Scientist: The target is 7,8-dihydroneopterin aldolase from Microbacteriaceae: MPSRPGPAAHPALPQPQLDVIHIHRLHVRGFHGVHDHERAEGQDFYIDADVWIDTRAAAASDDVADTLHYGHLMIALADIAGGEPVDLLETLAERLAAVTLAFAGPQAVRITVHKPQAPVNLDFEDVTVSILRFRPDDDGPVSTATGVGTPDQDARVGDPEAHGDDRNGEPT

The starting binder is a nanobody: EVQLVESGGGLVQAGGSLRLSCAASGSVSSLTVMGWYRQAPGKQRVVVASIFPSGIISYSNSVKGRFTISRDNAKNTVYLQMNSLKPEDTAVYYCWLLSTTIGSYWGQGTQVTVSS

Modelled complex:
């Protein structure tokens, strides 16, 4: 069994002393998809977010300033999922993870995007994409494990002249 | 494609102030989150402050009351006013942007060094 993981191969737990805030099935009408009718008519999407965060300071202070305001997070997620369309659920999930990690406090997030009305002429209950992302660390830009895209080249598959930006005068 | 250019970093004594700015070039929608991360030597890159399209602002606890994030949508520019600086604020500060359609982008970083 060449792929048998060892005792430390549990990939799901970001940190042993983190708690989780769960948002379940945030409903958002969106226009994501590759087909014209999806872009024109929209469909229902549901968002799950599991956010790893240390809640101990907030529990001690009883002050929302010391934790993630989950109402603000839900607004931010809804703005993304109900906003400008993207083609792929994978892309949407990445945007949702990135916006979550833009809040102070979260260390990791699992985003699941549900698209139960995906335009497939087959009987099914749901199609989902689920991703787990971590906040960047010292080794994030050097390692392959960054949760948010690296500067510059990685956002567009490494195309250095995508916009031809010369306003700053520094060629790269 | 978007490029982010930070400026305003440097060396300052504890108690002093710096103002960082970051201009985004290219097409940036109104549904864009902008913010600042920092990475101290040997530490993880962590969020300092973010400003969301809805007007929500998030600050890390370590900078609340000392740092102020703001943005000028007409110039696609985000600012970080850093007051009462401490040696612990020494880091490379990265401008960051998330657009719903074009994804995440990072600046090259600007060094802030606070001497005691």
């Amino acid at each position: 069994m060449p792929s048998r993981p060892g005792p430390a191969a549990h990939p799901a737990l970001p940190q042993p002393q983190l708690d989780v805030i769960h948002i379940h099935r945030l409903h958002v009408r969106g226009f994501h998809g590759v087909h014209d009718h999806e872009r024109a008519e929209g469909q229902d999407f549901y968002i799950d977010a599991d956010v790893w965060i240390d809640t101990r300071a907030a529990a001690a202070s009883d002050d929302v300033a010391d934790t993630l305001h989950y109402g603000h997070l839900m607004i931010a997620l809804a703005d993304i999922a109900g906003g400008e369309p993207v083609d792929l659920l994978e892309t949407l999930a990445e945007r949702l993870a990135a916006v979550t990690l833009a809040f102070a406090g979260p260390q990791a997030v699992r985003i699941t995007v549900h698209k139960p009305q995906a335009p497939v002429n087959l009987d099914f209950e749901d199609v989902t994409v689920s991703i787990l992302r971590f906040r960047p660390d010292d080794d994030g830009p050097v390692s392959t494990a960054t949760g948010v895209g690296t500067p510059d080249q990685d956002a567009r598959v490494g195309d250095p002249e995508a916009h031809g930006d010369d306003r700053n005068g520094e060629p790269t | 494609e978007v490029q982010l250019v930070e400026s305003g970093g440097g060396l300052v004594q504890a108690g002093g102030s710096l103002r960082l700015s970051c201009a985004a070039s290219g097409s940036v929608s109104s549904l864009t989150v902008m913010g600042w991360y920092r990475q101290a030597p040997g530490k993880q890159r962590v969020v300092v402050a973010s400003i969301f399209p809805s007007g929500i602002i998030s600050y890390s606890n370590s900078v609340k009351g000392r740092f102020t994030i703001s943005r000028d949508n007409a110039k696609n520019t985000v600012y970080l006013q850093m007051n009462s600086l401490k040696p612990e604020d020494t880091a490379v500060y990265y401008c960051w942007l998330l657009s719903t359609t074009i994804g995440s982008y990072w600046g090259q970083g600007t060094q802030v060094t606070v001497s005691s």

Where do they meet?

Colleague: Numbering each chain sequentially, without an antibody scheme, the site covers helical target residues from His72 to Ile80 and Arg95 to Ala102, plus nearby loops. The binder's CDR2 lies against the target's Ala76, Val99, Ala102 and Phe103, while CDR3 reaches Arg95 and Glu84. Every structure and outcome here comes from a model's assessment of the interface, not from measurement.

Scientist: What does the first round, S50L in CDR2, do?

Colleague: Predicted affinity decreases sharply. The binder's Ser50 rests against the target's Ala102 and hydrogen-bonds to its backbone. With leucine, the model cannot place the binder reliably. The larger side chain cannot make that bond and probably lacks room.

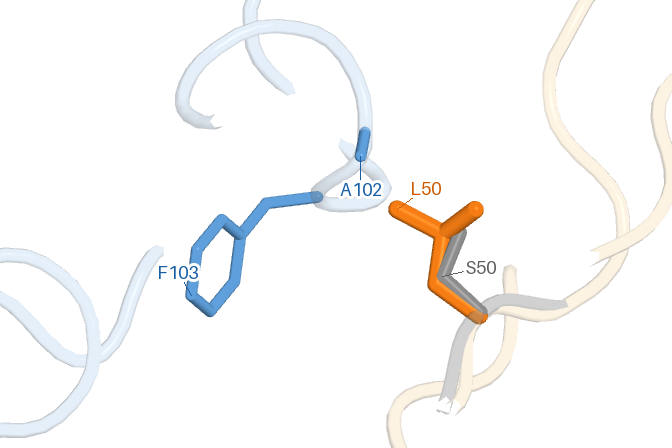
S50L overlaid on the earlier pose near Ala102 and Phe103, with the old side chain gray, the new one orange and target residues blue. Dashes in these pictures mark polar contacts in a single prediction; the description keeps to bonds found in a majority of the models.

Scientist: How about L31K in CDR1 with F52Y in CDR2?

Colleague: That design is far less likely to bind, by the model. Binder position 31 stays peripheral. Phe52 sits among the target's Ala76, Val99, Ala102 and Phe103, whereas tyrosine loses Ala102 and hydrogen-bonds to Val99's backbone. A hydroxyl may suit this nonpolar patch poorly, though either swap could be responsible.

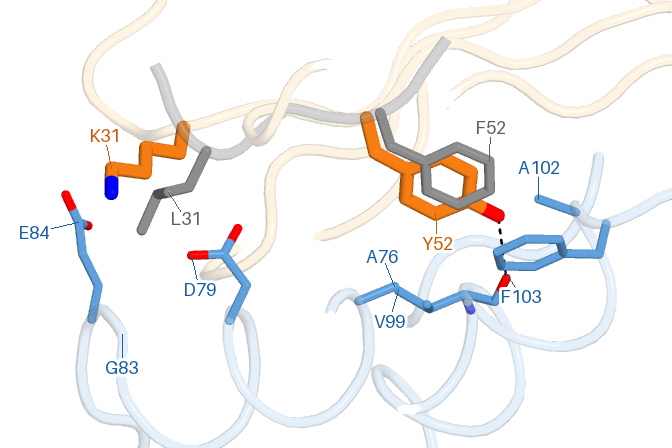
F52Y and L31K with target residues including Ala76, Asp79, Val99 and Phe103.

Scientist: And V33Y in CDR1 with S104Y in CDR3?

Colleague: There is a large decrease in predicted affinity. The old side chains only graze the target, while Tyr33 presses on its Ala76 and Val99, and Tyr104 on its Ala98. But the binder shifts, losing Ser50's packing against target Ala102 and Ser99's backbone hydrogen bond to target Arg95. Added bulk may displace more useful contacts.

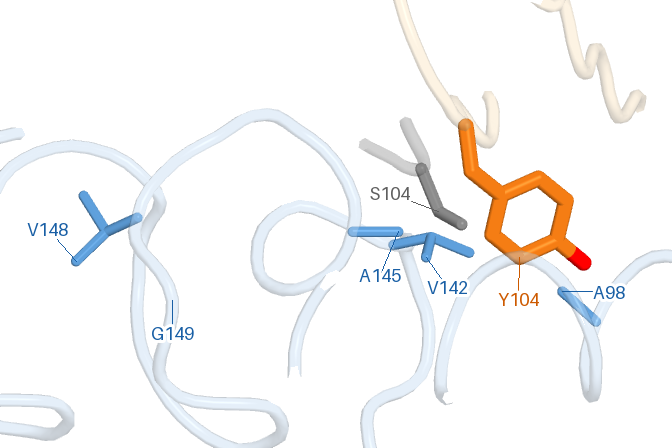
S104Y with target residues including Ala98, Val148 and Gly149.

Scientist: What happens with F52D plus L98I in CDR3?

Colleague: Binding becomes much less likely, by the model, and no dependable pose emerges. The binder's Phe52 and Leu98 normally cover adjoining nonpolar surface, with Leu98 on the target's Ala98 and Val99. Burying aspartate there is plausibly costly, but its effect isn't separated from isoleucine's.

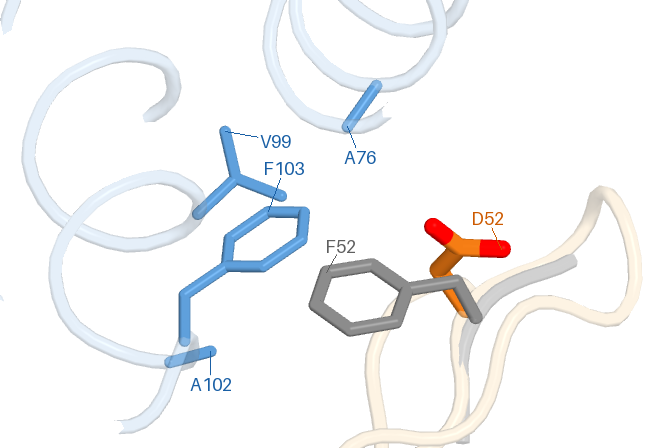
F52D overlaid on the earlier pose beside target Ala76, Val99, Ala102 and Phe103.

Scientist: What about I56V and S58D, both in CDR2?

Colleague: Predicted affinity is about unchanged, so the start remains the best design so far. The shorter Val56 keeps the target's His72 but loses Ile75. Asp58, like serine, lies against target Phe103 and hydrogen-bonds to Ala104's backbone. The binder's framework Val47 gains contact with Ala102 and Phe103, so gains and losses may cancel.

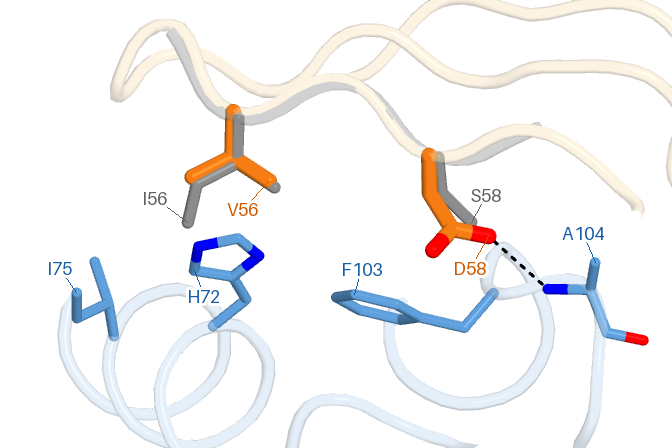
S58D and I56V with target His72, Ile75, Phe103 and Ala104.

Scientist: How do S29P in CDR1 and Y105F in CDR3 fare?

Colleague: Predicted affinity decreases. Neither new residue touches the target steadily, and the old Tyr105 only brushes its Arg156. Yet the binder again loses Ser50's packing and Ser99's backbone bond. An indirect change in loop shape could explain that.

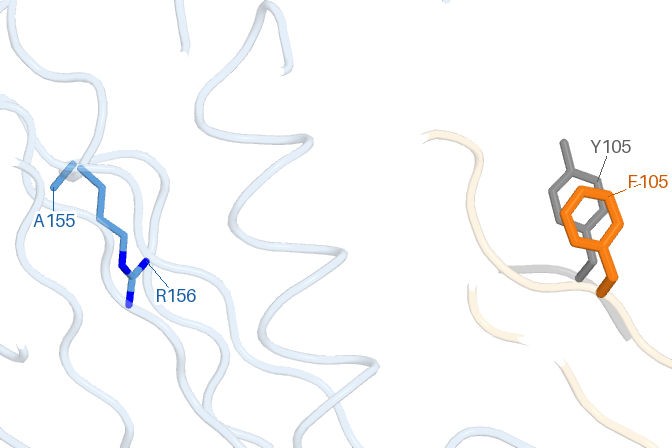
Y105F with target Ala155 and Arg156.

Scientist: And S104Y alone?

Colleague: It is less likely to bind, by the model. The tyrosine merely skims the target's Ala98, and the binder's Ser99 loses its bond to Arg95. This swap is therefore unfavorable by itself, and V33Y probably adds to the larger drop when they are paired.

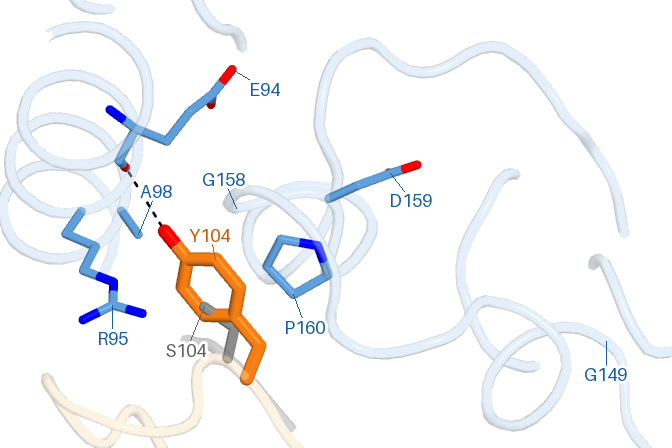
S104Y with target residues including Glu94, Arg95 and Ala98.

Scientist: And S58D alone?

Colleague: Predicted affinity increases, making this the best design so far. Asp58 keeps serine's contacts with target Phe103 and Ala104. As the pose adjusts, the binder's Val47 gains Ala102, while its Thr100 leaves Ile80. Carboxylate may accept the backbone hydrogen bond better than a hydroxyl does. The comparison also suggests that I56V offsets this benefit in the earlier pair.

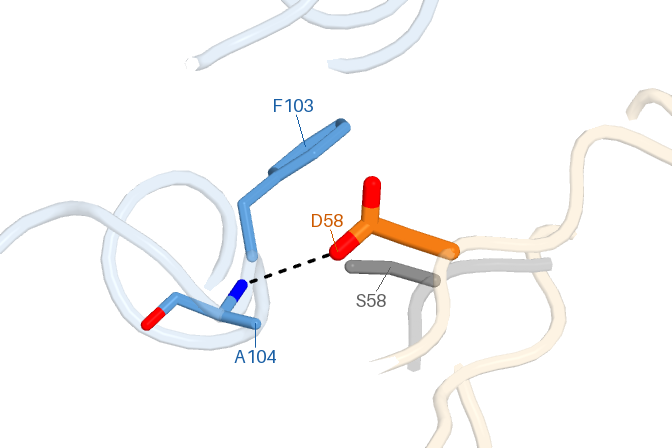
S58D with target Phe103 and Ala104.

Scientist: With Asp58 carried forward, what does V28T do?

Colleague: Predicted affinity holds roughly steady, and the swap isn't kept. Neither side chain at this CDR1 position makes lasting contact with the target, which may explain the tolerance.

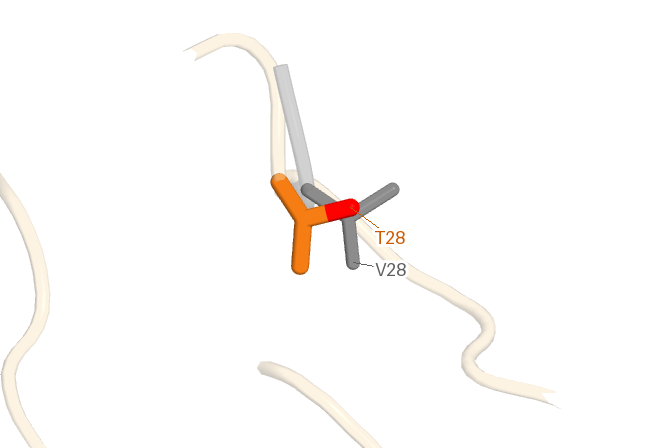
V28T with the old binder overlaid on the new pose and no target residue close enough to draw.

Scientist: What about I56Y with Y59V in CDR2?

Colleague: The model rates this pair less likely to bind. Tyr56 keeps the target's His72 but trades Ile75 for Phe103, and binder position 59 stays marginal. The binder's Trp96 and Thr100 gain contacts, but its Phe52 loses target Ala76. The new ring may unsettle Phe52, although Y59V could also matter.

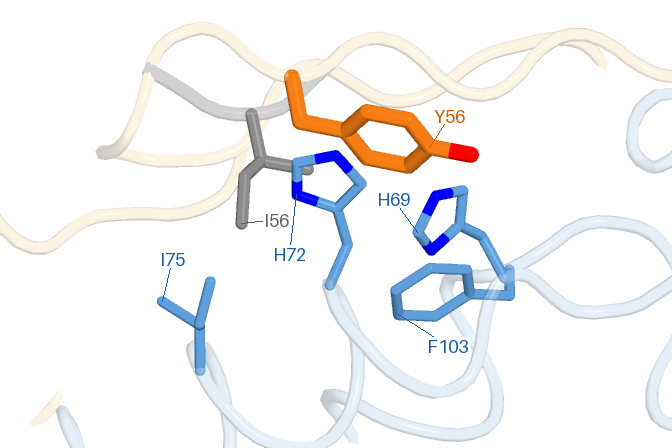
I56Y with target His69, His72, Ile75 and Phe103.

Scientist: How does a round with T32E in CDR1 and Y59F go?

Colleague: Predicted affinity decreases greatly. Binder position 32 has no stable contact before or after, and 59 still only grazes target Ala104. The framework's Gln44 exchanges a hydrogen bond to target Arg135 for packing against Asp137. The contacts don't readily explain so large a drop.

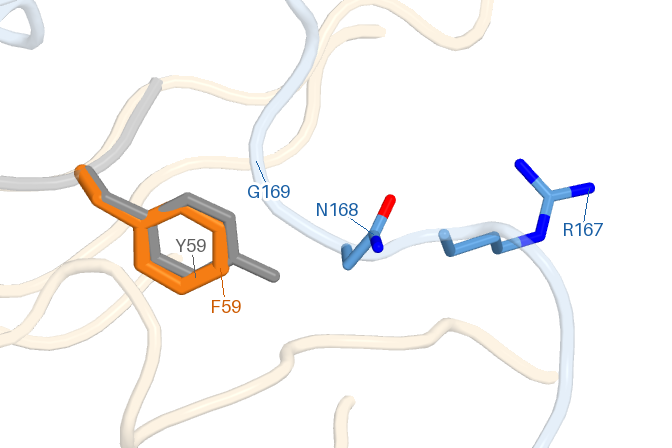
Y59F near target Arg167, Asn168 and Gly169, with the old binder overlaid on the new pose.

Scientist: And S29L with S30Y in CDR1?

Colleague: The design is about as likely to bind as before, by the model, so neither swap stays. Tyr30 gains contact with the target's Glu84, while position 29 loses its faint touch there. Extra packing at this edge seems to add little.

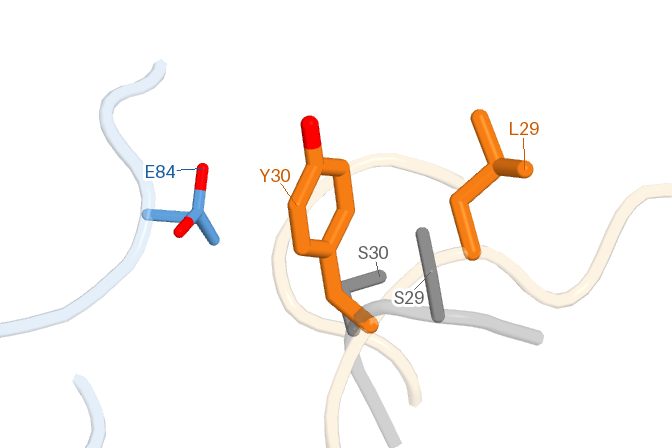
S30Y and S29L with target Glu84.

Scientist: What comes of F52R with S104E?

Colleague: A steep decrease in predicted affinity, with no reliable placement of the binder. Arginine brings charge to the nonpolar patch that Phe52 covers, and glutamate replaces a serine near target Ala98. Losing the ring is a plausible cause, though the pairing leaves that unproven.

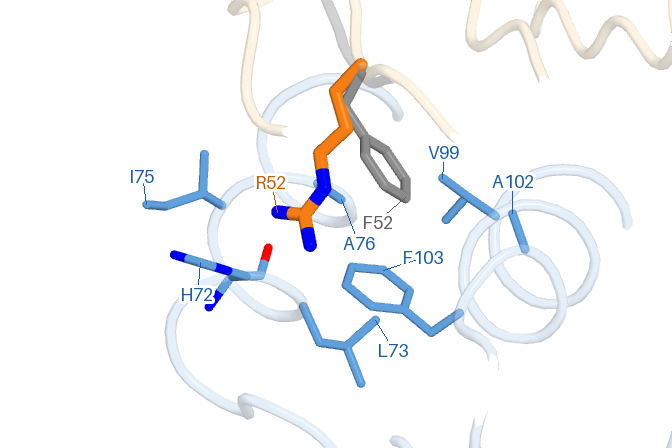
F52R overlaid on the earlier pose, with target residues including Ala76, Val99 and Phe103.

Scientist: What about P53S in CDR2 with T100S in CDR3?

Colleague: This design is more likely to bind, by the model, and becomes the best design so far. Ser100 keeps the backbone bond to target Arg95 and regains Ile80, while the binder's Val33 settles against Ala102. Position 53 has no steady contact either way. Removing a proline and a methyl group may let the loops seat better, but neither swap can be credited alone.

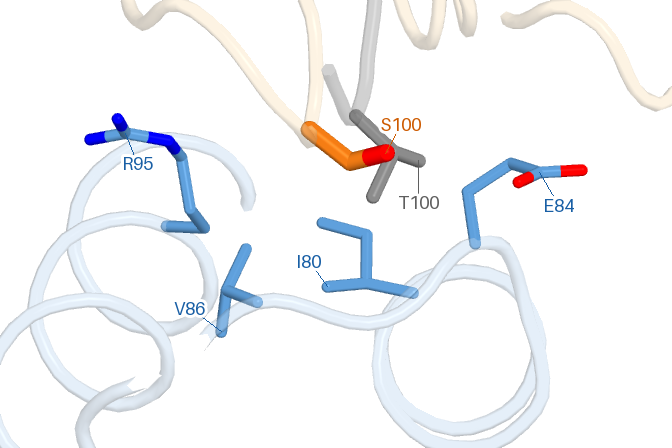
T100S with target Ile80, Glu84, Val86 and Arg95.

Scientist: On that design, what do T32D and L98Y do?

Colleague: They greatly decrease predicted affinity. Binder position 32 now touches target Ile80 with either side chain. Tyr98 keeps the target's Ala98 but exchanges Val99 for Arg95. The binder's Ser99 loses its Arg95 bond, Ser100 leaves Ile80, and Ser30 leaves Glu84. Tyrosine may push CDR3 out of place, and aspartate may be a poor neighbor for isoleucine.

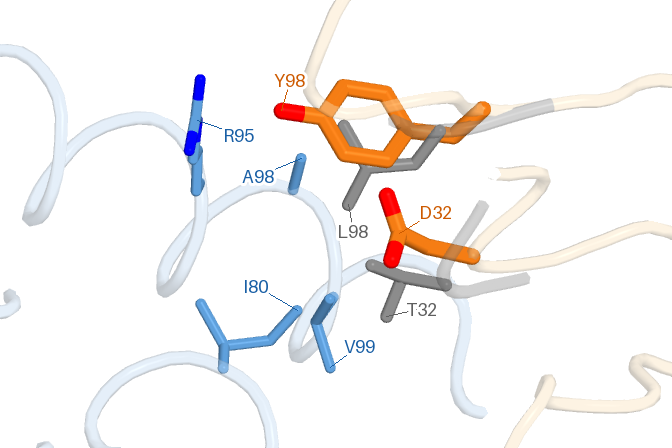
L98Y and T32D with target Ile80, Arg95, Ala98 and Val99.

Scientist: Which design is best overall?

Colleague: The one carrying P53S, S58D and T100S: EVQLVESGGGLVQAGGSLRLSCAASGSVSSLTVMGWYRQAPGKQRVVVASIFSSGIIDYSNSVKGRFTISRDNAKNTVYLQMNSLKPEDTAVYYCWLLSSTIGSYWGQGTQVTVSS

Its predicted affinity exceeds the start's, and its interface is confidently modelled. The framework contributes too: Tyr37 hydrogen-bonds to the backbone of target Leu101, Asn61 bonds to Asp66, and Arg45 forms a salt bridge with Asp138.

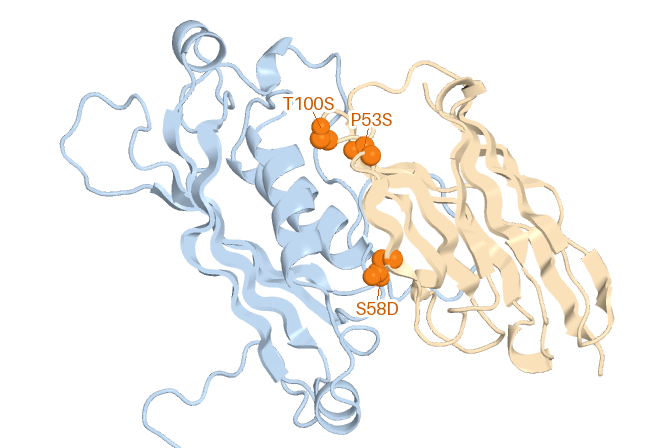
The final complex, with the target pale blue, the binder pale orange and side chains that differ from the start as orange spheres.

Scientist: So what does this target want from a binder?

Colleague: The predictions favor nonpolar side chains over its helices: the binder's Phe52, Ile56, Trp96 and Leu98. Around these, they favor a small serine at 50, aspartate at 58, and a CDR3 backbone that hydrogen-bonds to target Arg95 through positions 99 and 100. Serines at 53 and 100 are favored as a pair.

They disfavor leucine at 50 and tyrosine at 104. Paired swaps also argue, less certainly, against polar or charged groups at 52, acids at 32, and tyrosine at 33, 56 or 98. Extra bulk is best avoided where it shifts CDR3: whenever a modelled pose loses the bond from binder Ser99 to target Arg95, predicted affinity decreases.